# A nanobody against a DUF2787 domain-containing protein

A tyrosine on one of the target's loops met the starting nanobody's framework and each of its binding loops, CDR1, CDR2 and CDR3. The target was a DUF2787 domain-containing protein from Gammaproteobacteria. All structures and binding effects described here were computed, not measured.

Target sequence: MNININDLPLPVTSKLTDIIKDALKGKDLNGKTSVTLNFRDPDYSAETGGYHPVEIMLKRKGDDWYFQYITDFCYVGIGPYAELVKDLDFDFGAGVFQTQYGYYRIEEASDIYPVWEQNFCFHKTKGSIYTCKVSV

Starting nanobody, numbered sequentially rather than by an antibody scheme: QVQLQESGGGLVQAGGSLRLSCAASGSTSSIFVMGWYRQAPGKEREQVAGIISNGLTNYADSVKGRFTISRDNDTVYLQMNSLKPEDTAVYYCAAKLLTLSLYGGDYDYWGQGTQVTVSS

The predicted pose of the binder on its target:
Amino acid sequence: MNININDLPLPVTSKLTDIIKDALKGKDLNGKTSVTLNFRDPDYSAETGGYHPVEIMLKRKGDDWYFQYITDFCYVGIGPYAELVKDLDFDFGAGVFQTQYGYYRIEEASDIYPVWEQNFCFHKTKGSIYTCKVSV
Amino acid sequence: QVQLQESGGGLVQAGGSLRLSCAASGSTSSIFVMGWYRQAPGKEREQVAGIISNGLTNYADSVKGRFTISRDNDTVYLQMNSLKPEDTAVYYCAAKLLTLSLYGGDYDYWGQGTQVTVSS
Repeated sequence: MNININDLPLPVTSKLTDIIKDALKGKDLNGKTSVTLNFRDPDYSAETGGYHPVEIMLKRKGDDWYFQYITDFCYVGIGPYAELVKDLDFDFGAGVFQTQYGYYRIEEASDIYPVWEQNFCFHKTKGSIYTCKVSV
Repeated sequence: QVQLQESGGGLVQAGGSLRLSCAASGSTSSIFVMGWYRQAPGKEREQVAGIISNGLTNYADSVKGRFTISRDNDTVYLQMNSLKPEDTAVYYCAAKLLTLSLYGGDYDYWGQGTQVTVSS
């Protein structure tokens, strides 16, 4: 599997692509045009907190795979009405960076994204927090 | 912990101006975004403006060109010009701590609100 990060508007690193490749090891992607990875802290809840779920989607173009979006989510609301919503959204397909407070051109997240990626990669690898589900 | 205190609300004639202030105190070094929300009687709370730690701003379509958000250290301002009766609401300051860590429960902090009333 080759993940192409050339010409992306954000500085995606091999730390992230290595995590994705490892999570897809042994998965049958033949004939598939998209893949979604869901990283979850099994202990995350609206009541107790924990680590935010992360979803990463890739689309196939030729022999290469390309990021469509990288999104984390958090709970908002009260008790049984708590709802998981987007927290930070790096949408490469639409060229948009979204927070709970607004929408921006994705390039404007250039100083935010590296910090986010470093933390995610640390929690997945050194922290051993996240489990991953793959969907095609 | 973060505490938020709004000020600057009041009564103003349509077409007038007000400037709201929100002072953040406490453990403020981790604040990622500050912003303003408003709620009119019988309506849902809506986002008005936001400013994030790198200086990027955003505005609701209903206030673009009339309202300006700015930040000086731990104080956020909302300059409201060309006020309309439909801007009448309680205005709330909100702050969110650094979510780039991907950890936490509800980190949103809210002020008590300041009333803005625009008479026709």

That tyrosine, target Tyr101, lay against binder Val33 and Lys96, while its backbone hydrogen-bonded to binder Gln47 and Asn58. CDR3 also reached the target's Gly50–His52 loop and a helical face running from Ile112 to His123. Each mutant was compared with the parent, meaning the best design at that point.

## CDR3 and its surroundings

L102Y, in CDR3, was predicted to be neutral. Leucine had packed against target Asp72, Trp116, Phe120 and His123 and paired with the His52 backbone, whereas tyrosine only grazed Thr48 and Gly49. The binder shifted, losing contacts at target Gly50 and Tyr51, but its Thr99 took over at His52 and Trp116, which may have compensated.

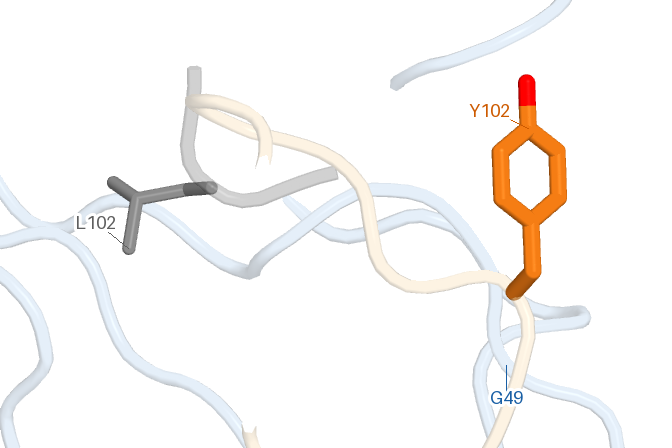
L102Y near target Gly49, with the old binder overlaid on the new pose, the old side chain gray, the new one orange and the target blue. The close-ups each come from a single predicted structure, whose polar contacts are dashed; the text follows the consensus of the predictions, so the two can differ.

The CDR3 combination A94E, G105A and D108I underperformed in silico. None of the original residues had steady target contacts, and the mutant could not be placed reliably, so contacts offered no explanation.

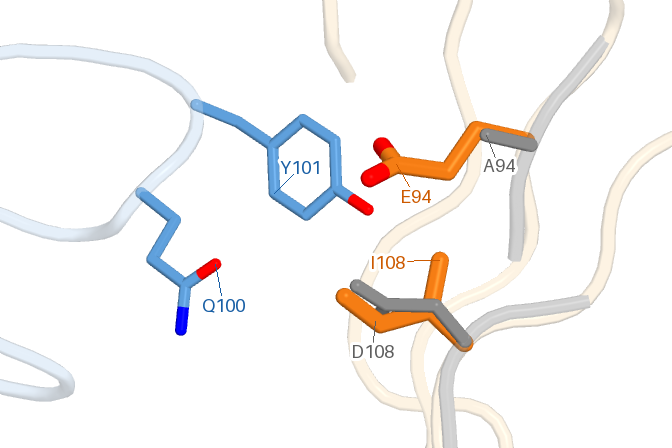
A94E and D108I overlaid on the parent's pose, with target Gln100 and Tyr101.

I52V in CDR2, with L100M and G104S in CDR3, scored below the parent. Binder Ile52 had made only glancing contact, but Leu100 had rested on target Ile112 and Val115, and Gly104 had paired with the target's Gly50 backbone. No dependable pose emerged to implicate any one substitution.

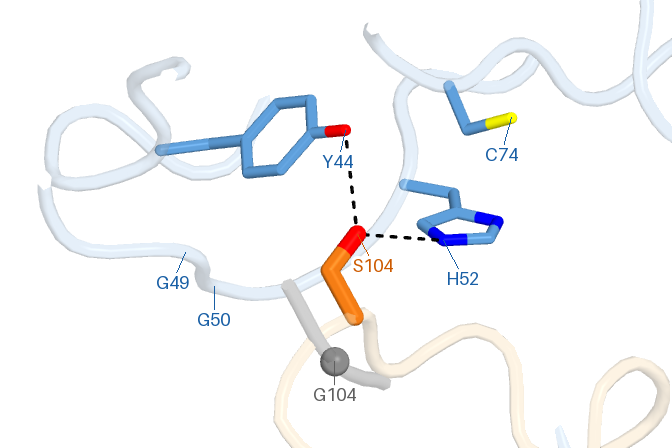
G104S beside target Tyr44, Gly49, Gly50, His52 and Cys74.

Y103W scored level with the parent. Tryptophan covered target Gly50 and Tyr51 as tyrosine had, so the larger ring apparently added little.

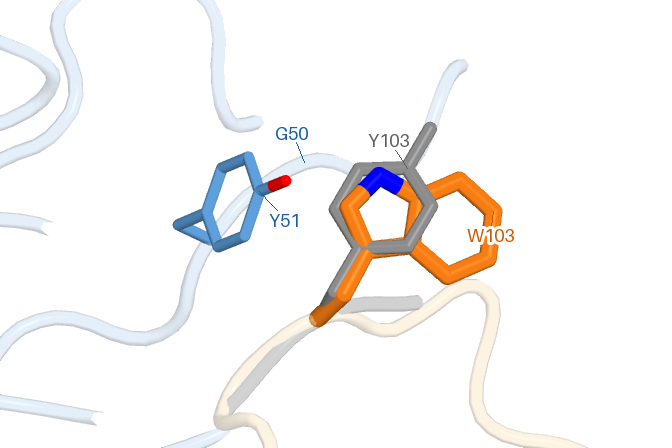
Y103W with target Gly50 and Tyr51.

S101P was predicted to be deleterious. The serine's backbone had hydrogen-bonded to target His123, and the mutant's placement was uncertain. Proline lacks an amide hydrogen and restricts backbone angles, either of which could have disturbed CDR3.

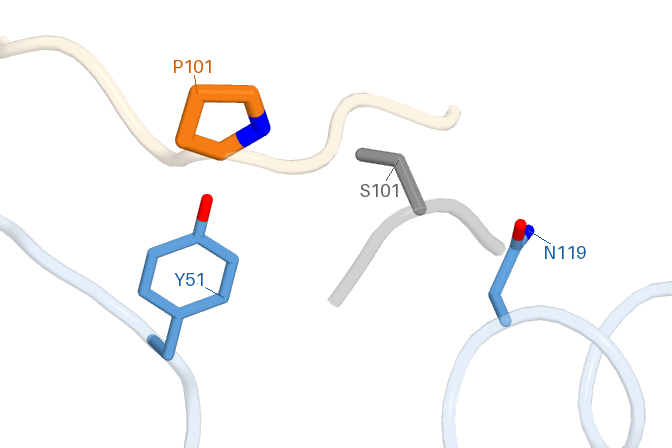
S101P overlaid on the parent's pose, near target Tyr51 and Asn119.

Combining F32I, I52L and S101Y, one in each CDR, gave a poorer predicted binder. The substitutions removed a ring that had packed against target Leu88 and Ile112, reshaped a lightly touching side chain and added bulk to CDR3. Their effects could not be separated, and the model gave no trustworthy pose.

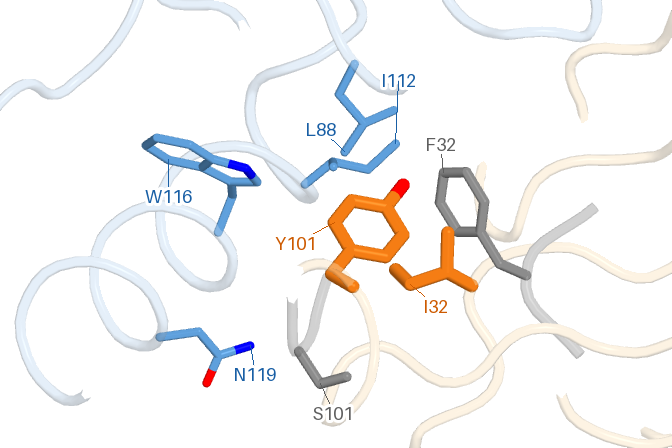
S101Y and F32I with target Leu88, Ile112, Trp116 and Asn119.

## The glycine-containing loop and helical face

The CDR3 mutant carrying S101K, L102V and Y107D far outperformed the parent in silico and replaced it. Binder residue 101 traded its backbone bond to target His123 for packing on Tyr51. Binder Val102 left the pocket around target Trp116 and Phe120 to lie against Gly49 and His52, while Asp107, replacing a tyrosine with no steady contact, only brushed the target.

The pose shifted, and the backbone pairing moved along CDR3 by two residues. Target His52 now paired with binder Leu100 instead of residue 102, and target Gly50 with Val102 instead of Gly104. Binder Tyr103 lost its packing, but Phe32 gained target Phe97 and Ile52 gained target Tyr104. This new register plausibly seated the whole nanobody better, though no single substitution could be credited.

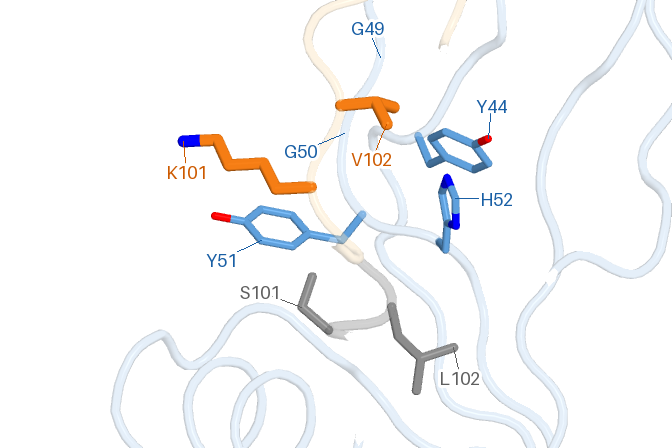
L102V and S101K near target Tyr44 and Gly49–His52, with the old binder overlaid on the new pose.

L98Y scored far below this new parent. The CDR3 leucine had nestled against target Ile112 and Val115, and no reliable pose was found with tyrosine. A long ring with a polar tip probably fitted this aliphatic patch poorly.

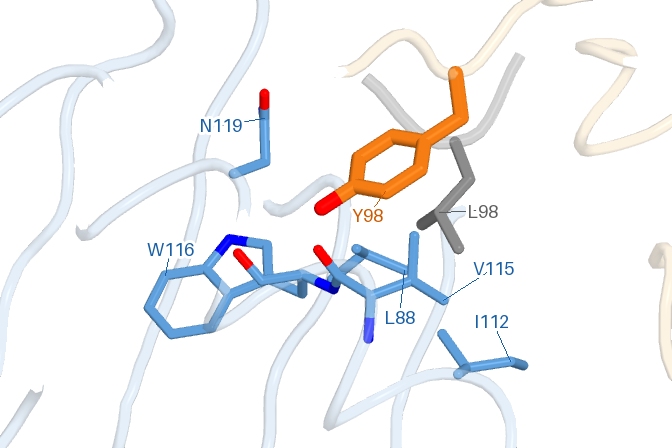
L98Y among target Leu88, Ile112, Val115, Trp116 and Asn119.

The reversion V102L was predicted to be strongly deleterious. Valine had fitted against target Gly49 and His52 while bonding to the Gly50 backbone, but leucine left the complex ill-defined. The shorter, beta-branched side chain seemed better suited to the shifted loop.

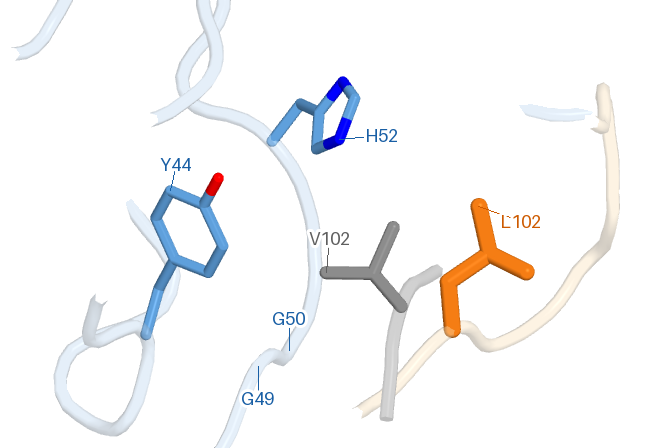
V102L with target Tyr44, Gly49, Gly50 and His52.

## The CDR2 side and the CDR3 tip

N54G, in CDR2, made no appreciable difference in silico. Asparagine had hydrogen-bonded to the target's Glu108 backbone, whereas glycine merely skimmed Asp111. Binder Asn58 lost its bond to target Tyr101, and Lys96 its salt bridge to target Asp87, while binder Phe32 gained packing on Tyr101. Those polar contacts appeared dispensable or replaceable.

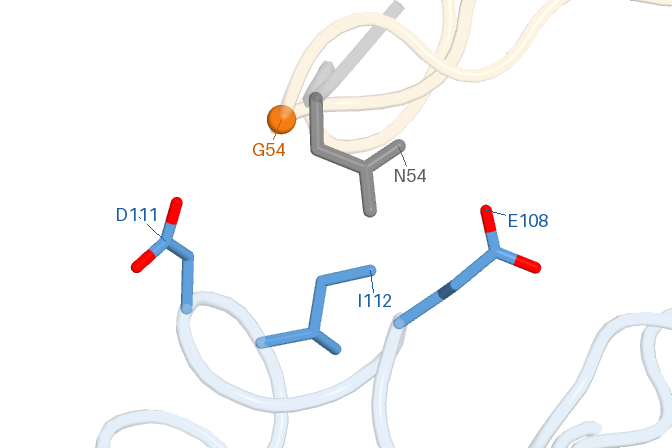
N54G near target Glu108, Asp111 and Ile112.

N54L, L56I and Y103F together made a much poorer predicted binder. Binder Leu54 packed on target Asp111 instead of bonding to Glu108, while Ile56 and Phe103 kept their predecessors' partners. Contacts with target Phe97, Tyr101 and Asn119 were lost elsewhere. A hydrophobic group against a carboxylate may have been costly, but that substitution was never tested alone.

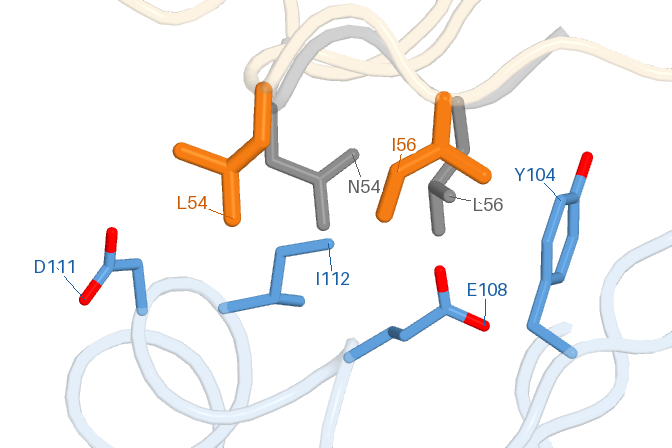
N54L and L56I with target Tyr104, Glu108, Asp111 and Ile112.

K101F, in CDR3, underperformed heavily in silico. Phenylalanine kept lysine's packing on target Tyr51 and added Gly50. Binder Asp107 gained a hydrogen bond to target His52 but also came close to the similarly charged Asp87. Repulsion, along with the loss of lysine's positive charge, may have outweighed the added contacts.

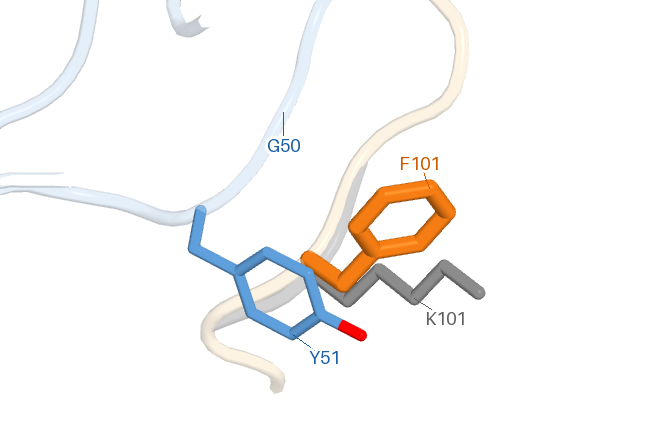
K101F against target Gly50 and Tyr51.

On its own, I52V was predicted to be neutral. The shorter CDR2 side chain loosened its contact with target Tyr104, perhaps offset by new hydrogen bonds from binder Asn54 to target Asp111 and binder Asp107 to target His52.

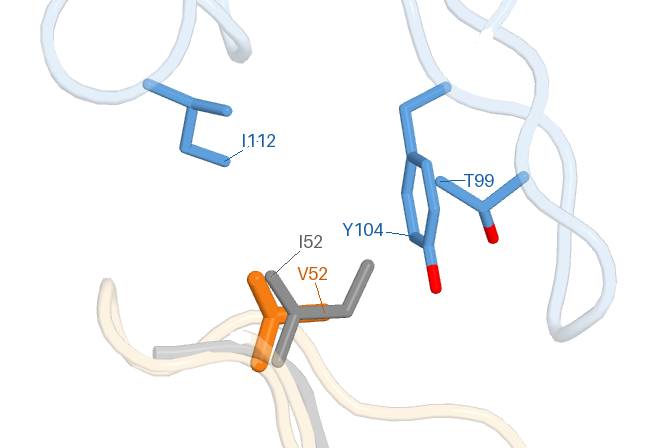
I52V near target Thr99, Tyr104 and Ile112.

The mutant with F32L, L56I and V102K scored far below the parent. Binder Phe32 had contacted target Leu88, Phe97 and Ile112, Leu56 had met target Tyr104 and Glu108, and Val102 had lain along the target's loop. Losing the ring or introducing a long, charged side chain could have mattered, but there was no credible pose to inspect.

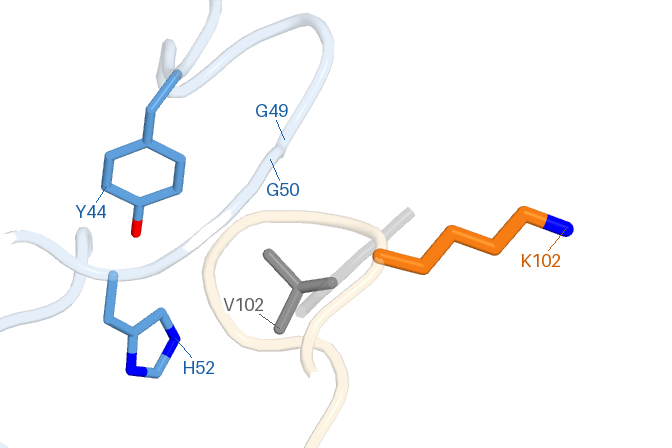
V102K beside target Tyr44, Gly49, Gly50 and His52.

## Around target Tyr104 and Tyr101

I52L outperformed the parent in silico and was carried forward. Leucine packed on target Tyr104 as isoleucine had, and binder Leu98 lost its contact with target Ile112, so the contacts did not explain the gain. The substitution had earlier appeared in an underperforming combination, showing how a group can mask one member's effect.

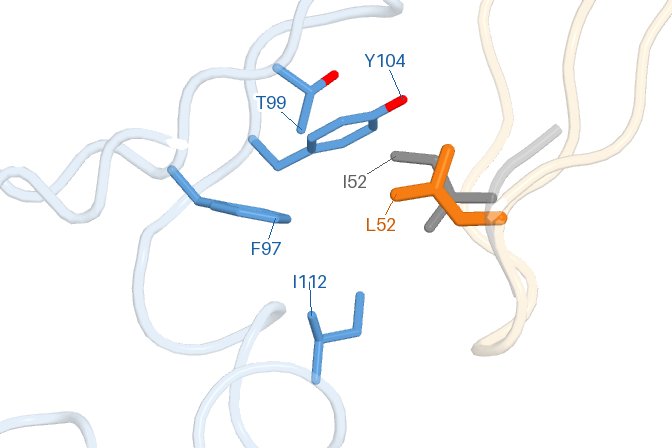
I52L with target Phe97, Thr99, Tyr104 and Ile112.

V33W, in CDR1, gave a better predicted binder, which became the parent. Both residues packed on target Tyr101, but the broad indole ring probably covered it more fully. Binder Leu98 regained target Ile112, while Asn58 lost a hydrogen bond to target Tyr104.

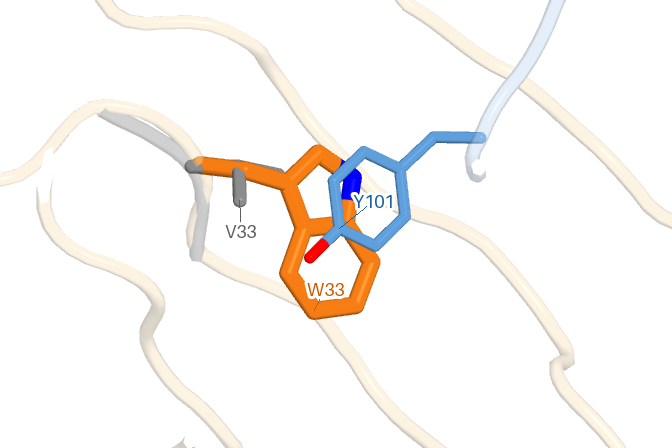
V33W against target Tyr101.

## The pocket beside target His52

In this background, V102L scored below the parent. Leucine exchanged valine's backbone pairing with target Gly50 for His52 and reached Asp72, Trp116 and Phe120. Although binder Asn54 gained packing on target Asp111, binder Phe32, Leu98 and Gly105 lost target Phe97, Ile112 and Ala46, respectively. Leucine may have pulled CDR3 toward a pocket already served by binder Leu100.

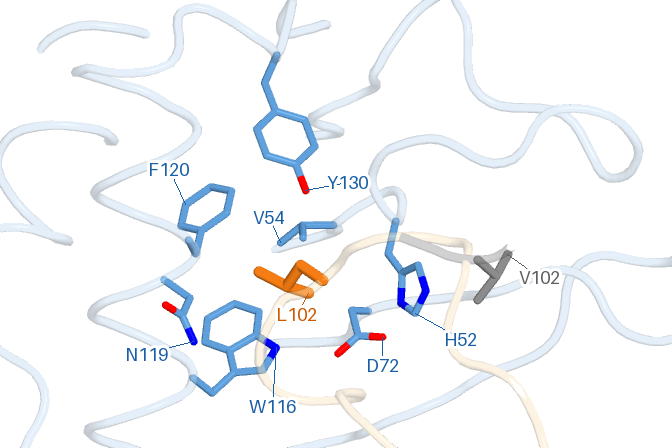
V102L near target His52, Asp72, Trp116 and Phe120, with the old binder overlaid on the new pose.

## The whole interface

The best design carried V33W, I52L, S101K, L102V and Y107D. It far outperformed the starting nanobody in silico, with a confidently modelled interface.

Final sequence: QVQLQESGGGLVQAGGSLRLSCAASGSTSSIFWMGWYRQAPGKEREQVAGILSNGLTNYADSVKGRFTISRDNDTVYLQMNSLKPEDTAVYYCAAKLLTLKVYGGDDDYWGQGTQVTVSS

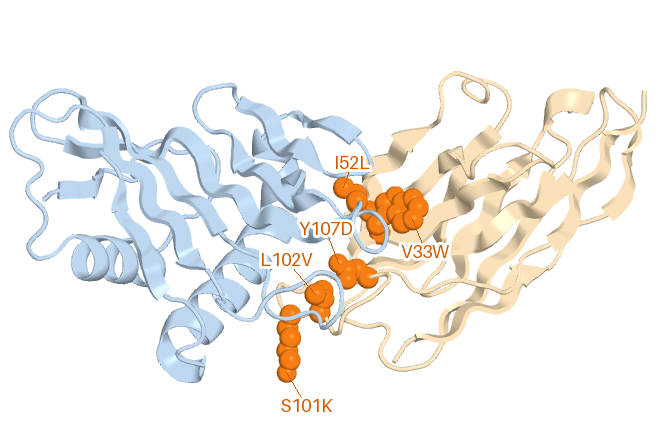
The final complex, with the target pale blue, the binder pale orange and the substituted side chains as orange spheres.

The predictions favored a CDR3 whose backbone paired with the target's loop, joining binder Leu100 to His52, Val102 to Gly50 and Gly105 to Ala46. That arrangement went with a compact valine at binder position 102, lysine at 101 against target Tyr51, and leucines at 98 and 100 along the helical face. Elsewhere they favored binder Trp33 on target Tyr101 and Leu52 on target Tyr104, with the binder's aromatic Phe32 retained over the hydrophobic patch. Binder position 54 tolerated glycine.

They disfavored tyrosine at binder position 98, proline or phenylalanine at 101 and, once the register had shifted, leucine at 102, even when that leucine reached more of the target.